Editing a minibinder against an expressed protein from Pelagomonadales

The target is an expressed protein from Pelagomonadales, or possibly one domain of it: MYHLDDDNRYIMVMGVGPEGSDGNYTSFAPFQIPIEYDYDVLDLKHIIQAQLGFDPDDINLRCAGDFRPDESKMGPIFGRWFKEGWHMQASVYPKGWKSALEKWREENSK

The starting design is a 66-residue minibinder: SSKLEKILSLIRAIIEDHIEIRRDIEKAFEKEPPKFSDEEKKWFKDFLEQDKQDFEEQIRDALSLL

The binder has two helices joined by a loop. Its first helix runs from the target's Trp104 and Ala100, past Tyr93, to Tyr25 and Ser27. Its connecting loop lies against the target's Ala29 and Pro30, and its second helix crosses strands bearing Met12, Met14, Arg62 and Gln89. All structures and binding effects here are computed, and only experiments could confirm them. Each step makes one edit to the current lead, which at first is the starting design.

The binder's Asp24, in the first helix, rests against the target's Tyr25 and Tyr93 and hydrogen bonds to the latter. What happens with D24N, which keeps the shape but removes the charge? Computed binding goes down sharply, and the edit is dropped. The variant cannot be placed on the target with confidence. Since the size hardly changes, the carboxylate itself probably matters.

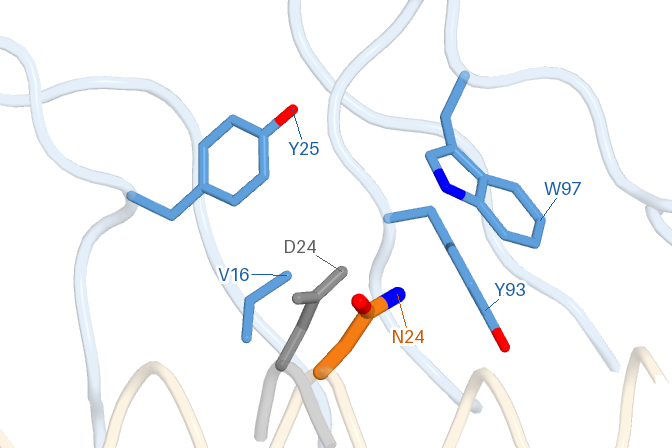
D24N beside the target's Tyr25, Tyr93 and Trp97, with the old side chain gray, the new one orange and target residues blue. In every panel, a dashed line is a polar contact in that particular model; a bond that most other predictions lack is treated as absent in the text.

Asp46, in the binder's second helix, only grazes the target's Tyr2. Does D46E, one carbon longer, make a difference? It is predicted to be beneficial, and this variant becomes the current lead. Glu46 has no stable contact with the target, and the binder's Gln50 and Asp54 lose theirs with target Gln89, so the contacts do not explain the gain. Glutamate generally suits helices better than aspartate, which might contribute.

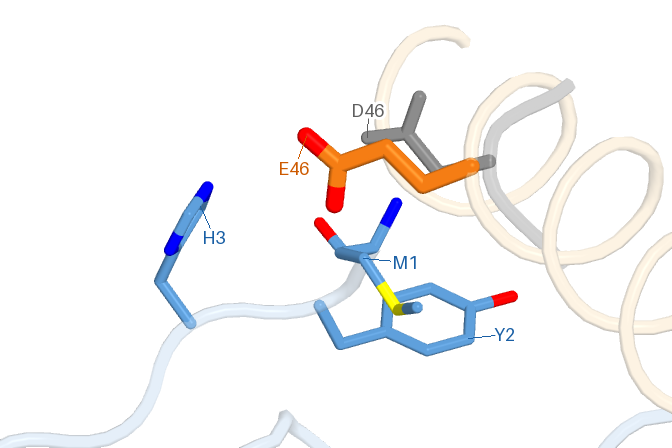
D46E with the target's Met1, Tyr2 and His3.

Further along that helix, the binder's Asp51 forms a salt bridge with the target's Arg62 and a hydrogen bond with its Gln89. How does D51N fare? It underperforms badly in silico and is set aside. No reliable bound arrangement emerges. An amide can still hydrogen bond but cannot balance the arginine's charge, which is the likely problem.

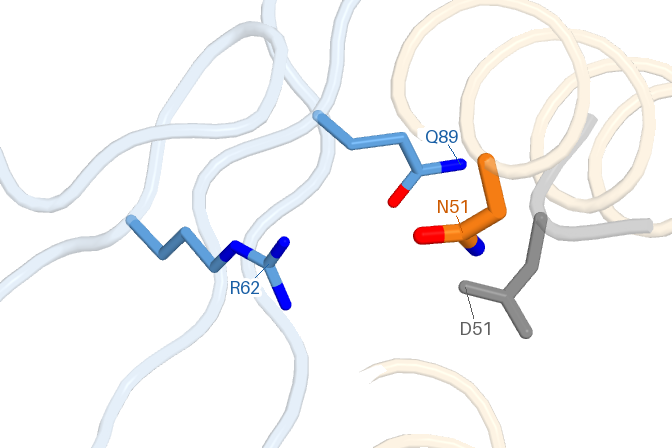
D51N with the target's Arg62 and Gln89.

In the current lead, Asp24 still touches the target's Tyr25 and hydrogen bonds to its Tyr93. What does the hydrophobic edit D24M do among these rings? It is computed to be strongly unfavorable and is not kept. Met24 nestles against the target's Val16, Tyr25, Tyr93, Pro94 and Trp97, but the binder's Glu16, Ile21 and Gln58 lose contacts elsewhere. As with asparagine, the loss of the acid may be the cause, and wider packing does not make up for it.

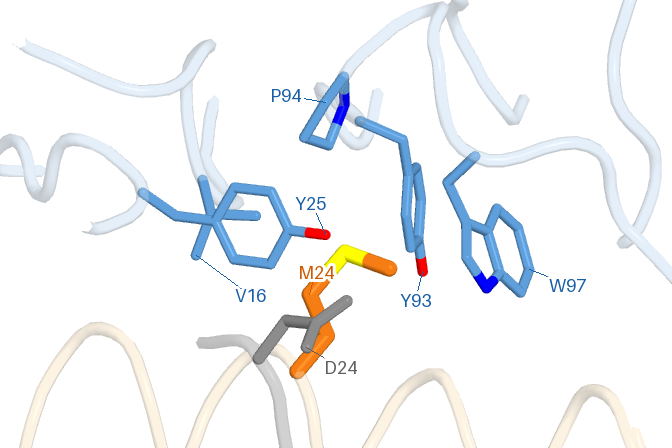
D24M among the target's Val16, Tyr25, Tyr93, Pro94 and Trp97.

The binder's Trp43, in the second helix, lies on the target's Met12 and Gln32. What follows when W43E trades the ring for an acid? Computed binding falls steeply, so tryptophan stays. The modelled complex becomes uncertain. A smaller, charged side chain is presumably a poor cover for the nonpolar methionine.

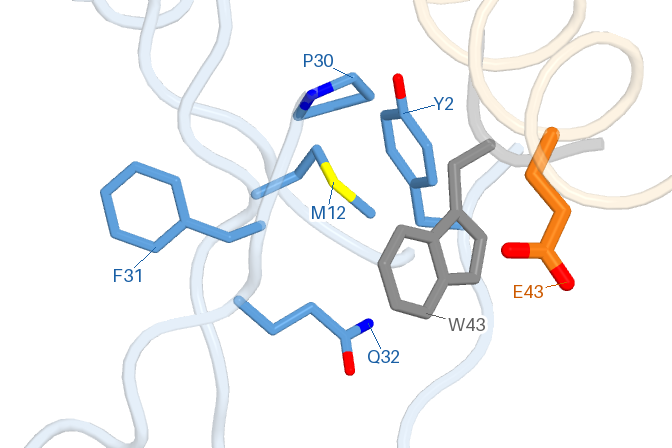
W43E, overlaid on the earlier complex, near the target's Met12, Pro30 and Gln32.

In the binder's loop, Phe36 sits against the target's Pro30. What is the effect of adding a hydroxyl with F36Y? The variant outperforms the current lead in silico and replaces it, so Glu46 and Tyr36 both carry forward. Tyr36 hydrogen bonds to the target's Ser27 and packs against its Phe28 and Ala29. Elsewhere, the binder's Asp17 and Lys27 gain hydrogen bonds to target Ser99 and Asn24, while its Phe29 and Glu32 let go of Ser27. A ring with a polar tip plausibly suits this partly polar target loop. Asp24 also loses its bond to Tyr93, so that bond alone may not explain the earlier results at position 24.

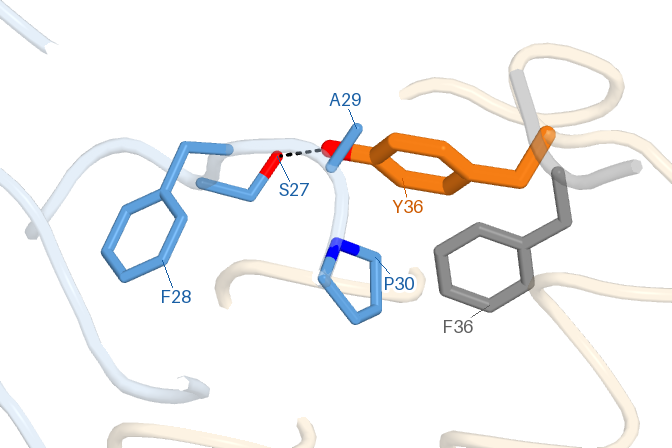
F36Y with the target's Ser27, Phe28, Ala29 and Pro30.

Glu40, early in the binder's second helix, leans on the target's Pro30. Does reversing its charge with E40K matter? The edit is predicted to be neutral and is not adopted. Lys40 keeps that contact and hydrogen bonds to the proline's backbone. The binder's Trp43 gains contact with target Phe31 and Gln32, while its Asp17 loses the bond to Ser99. Either long side chain seems able to supply the packing, whatever its charge.

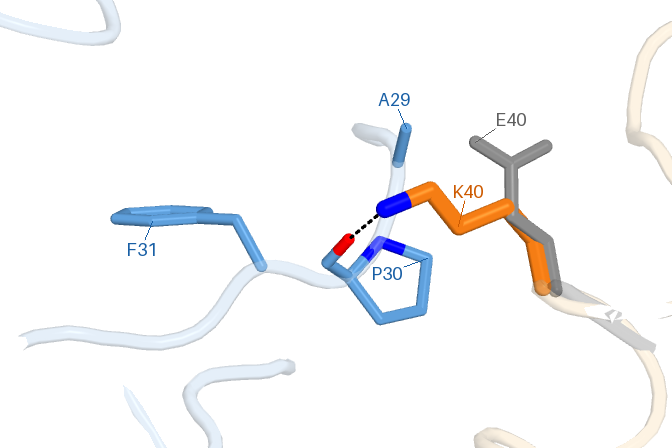
E40K with the target's Ala29, Pro30 and Phe31.

The binder's Gln58, late in the second helix, touches the target's Gly65 and hydrogen bonds to its backbone. How is a positive charge received here, with Q58K? Computed binding goes down, and glutamine remains. Lys58 stays against Gly65 and forms a salt bridge with the target's Asp66, but also comes close to its Arg105. Other contacts rearrange, and the binder's Lys6 loses a backbone hydrogen bond to target Trp104. Repulsion from the arginine may outweigh the new ion pair.

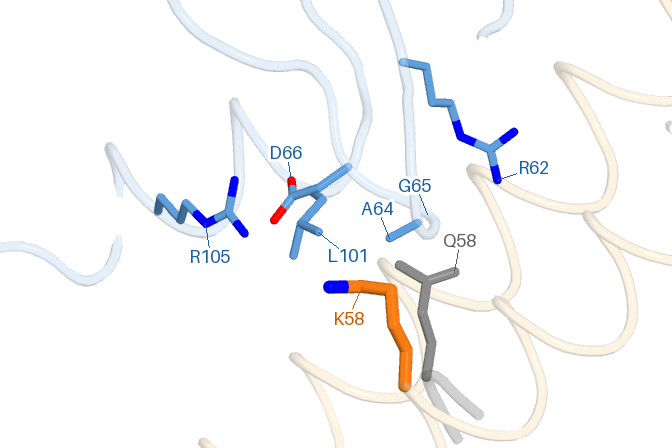
Q58K near the target's Gly65, Asp66 and Arg105.

Near the end of the binder's first helix, Lys31 forms a salt bridge with the target's Asp22. What comes of K31F? It is predicted to be highly deleterious and is discarded. The prediction no longer settles on a trustworthy complex. A phenyl ring offers the aspartate no charge partner, which probably accounts for the drop.

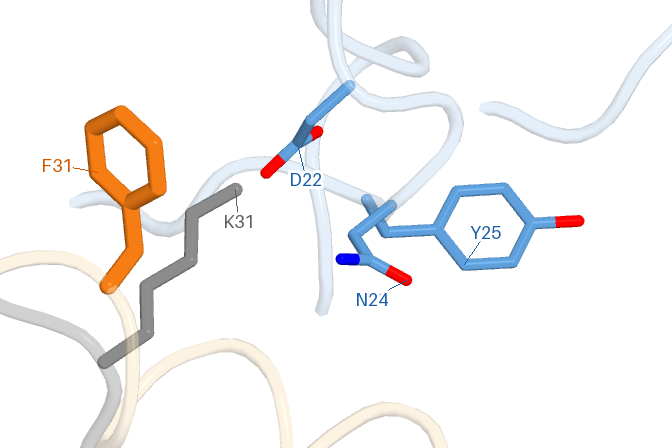
K31F, overlaid on the earlier complex, with the target's Asp22, Asn24 and Tyr25.

The binder's Glu46 now just brushes the target's His87. What if E46D restores the original residue? Computed binding is about the same, and the current lead keeps Glu46. Asp46 makes equally slight contact with His87. With Tyr36 present, either acid seems to serve, which cautions against reading much into the earlier gain.

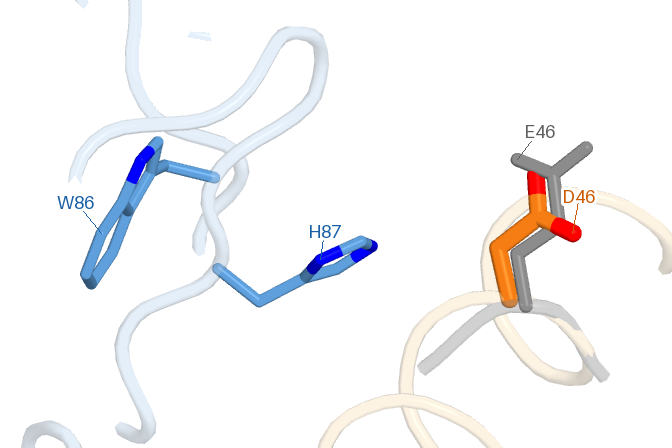
E46D with the target's Trp86 and His87.

Back at Gln58, with its packing and backbone hydrogen bond to the target's Gly65, how does the aromatic edit Q58F do? It underperforms by a wide margin in silico and is rejected. The binder shifts on the target, leaving Phe58 without a lasting contact. The binder's Glu20 and Ile21 gain packing around target Trp97, but its Lys6, Asp17 and Ile25 lose interactions. The rigid ring may be too bulky to lie against Gly65.

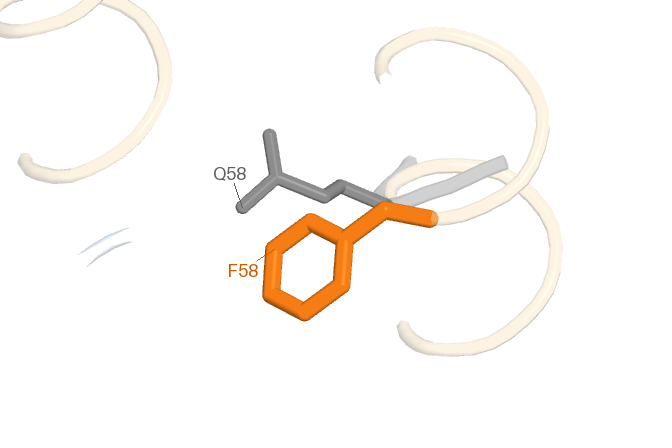
Q58F, with the old binder overlaid on the new complex and no target residue near enough to draw.

Asp17, in the binder's first helix, packs against the target's Ser99 and Ala100 and hydrogen bonds to Ser99 and the backbone of Ala100 and Leu101. What does lengthening it with D17E bring? Computed binding drops heavily, and the edit is abandoned. No convincing placement is found. Aspartate appears to cap the start of a target helix, where backbone NH groups are exposed, and an extra carbon probably spoils that geometry.

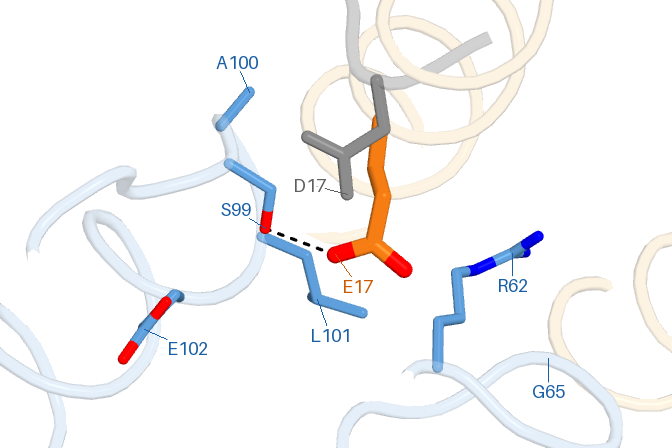
D17E with the target's Ser99, Ala100 and Leu101.

The binder's Phe29, in the first helix, packs against the target's Met14. Where does the small, polar edit F29S leave the design? It is computed to be unfavorable, so phenylalanine is retained. Ser29 makes no persistent target contact, and the binder's Ile25 and Tyr36 lose packing on target Gly15 and Phe28. Removing the ring likely loosens this nonpolar cluster.

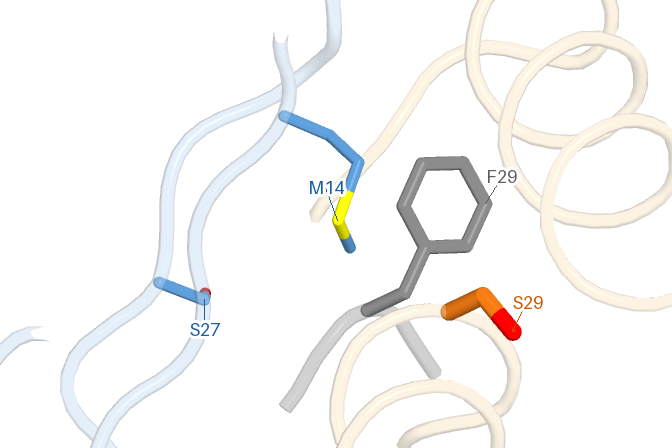
F29S with the target's Met14 and Ser27.

Asp51 still pairs with the target's Arg62, though it no longer bonds to Gln89. How does D51N behave now that Tyr36 is present? Again it is predicted to be strongly deleterious and is left behind. The bound position is once more unresolved. The repeat points to the salt bridge as the important interaction.

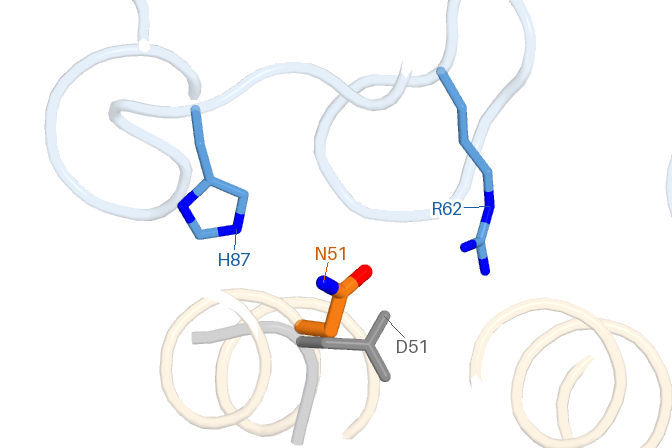
D51N, overlaid on the earlier complex, with the target's Arg62 and His87.

In the binder's second helix, Glu57 forms a salt bridge with the target's Arg80. What does the charge reversal E57K do? Computed binding goes far down, and the current lead stands. The variant has no dependable modelled fit. Lysine would turn an attraction to the arginine into a repulsion, the likeliest explanation.

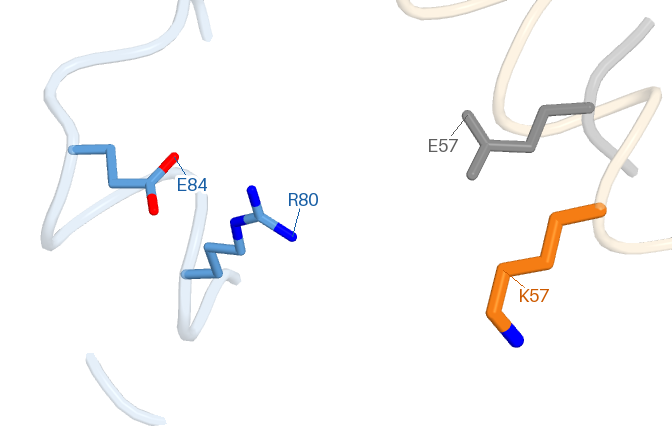
E57K with the target's Arg80 and Glu84.

Gln58 still meets the target's Gly65 through packing and a backbone hydrogen bond. What about Q58L, similar in size but nonpolar? It performs on a par with the current lead in silico and is not taken up. Leu58 keeps the packing without the hydrogen bond. Taken with lysine and phenylalanine, this suggests that moderate size and lack of positive charge matter more than the bond.

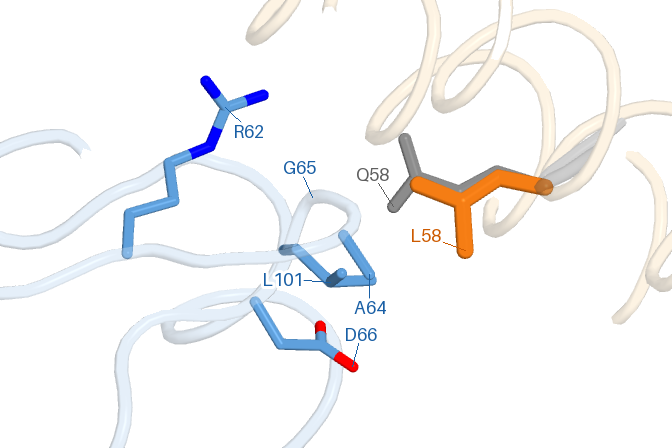
Q58L near the target's Ala64, Gly65 and Asp66.

One turn back, the binder's Asp54 touches the target's Ala64. Does the longer acid of D54E change anything? The edit is predicted to be neutral, and aspartate stays. Glu54 keeps the contact and hydrogen bonds to the backbone of Ala64, while the binder's Gln58 loses its bond to Gly65. This position seems to have room for either acid.

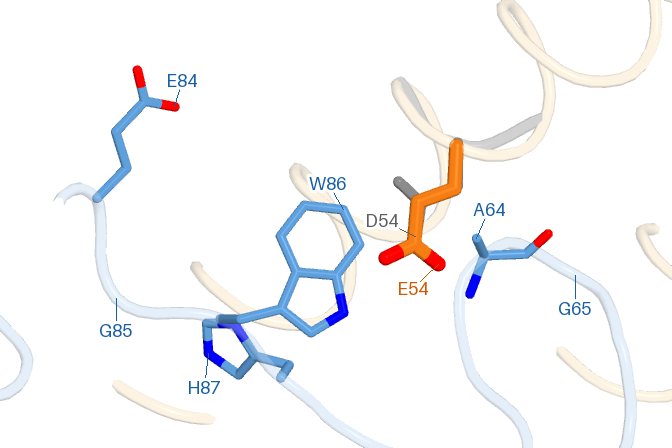
D54E near the target's Ala64, Gly65 and His87.

Ala28, in the binder's first helix, sits against the target's Ser27 and hydrogen bonds to it through the binder backbone. How does the larger side chain of A28H fare? It is computed to be very unfavorable and is not kept. No credible complex is predicted. The helix approaches the target closely here, probably leaving no room for a ring.

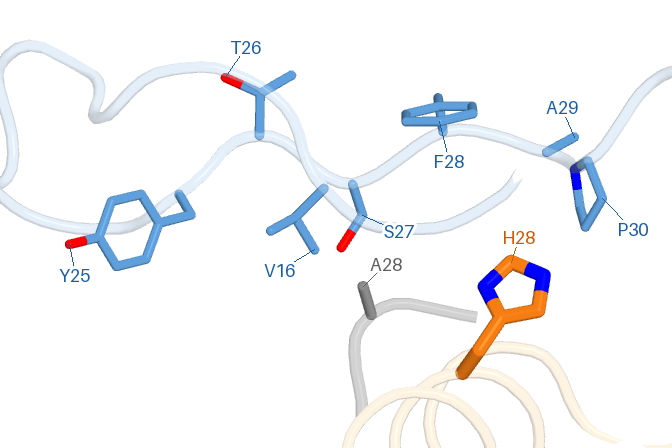
A28H near the target's Tyr25, Thr26 and Ser27.

The best design overall carries D46E and F36Y. It far outperforms the start in silico, and its interface is predicted with confidence.

Its sequence is: SSKLEKILSLIRAIIEDHIEIRRDIEKAFEKEPPKYSDEEKKWFKEFLEQDKQDFEEQIRDALSLL

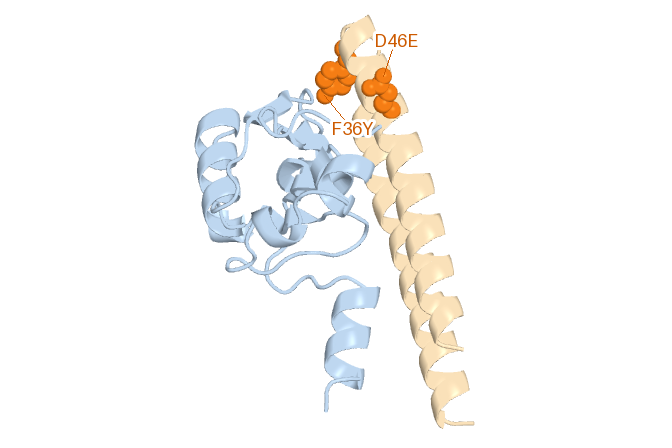
The final complex, with the target pale blue, the binder pale orange and the side chains that differ from the start as orange spheres.

The predictions favor a binder that matches this target's charges: Asp51 facing target Arg62, Glu57 facing Arg80 and Lys31 facing Asp22. They also favor short acids at binder positions 17, against the target's Ser99 to Leu101, and 24, beside its Tyr25. Aromatic side chains are preferred over the target's methionines, with Trp43 on Met12 and Phe29 on Met14, while Tyr36 offers the target's Ser27 loop both a ring and a hydroxyl. Position 28 appears to need a small residue, and position 58 a medium, uncharged one. Positions 40, 46 and 54 tolerate the alternatives tried. The predictions argue against breaking those salt bridges, lengthening Asp17, replacing Asp24, stripping rings from the nonpolar patch, crowding the target's Ser27 or Gly65, and placing a positive charge near its Arg105.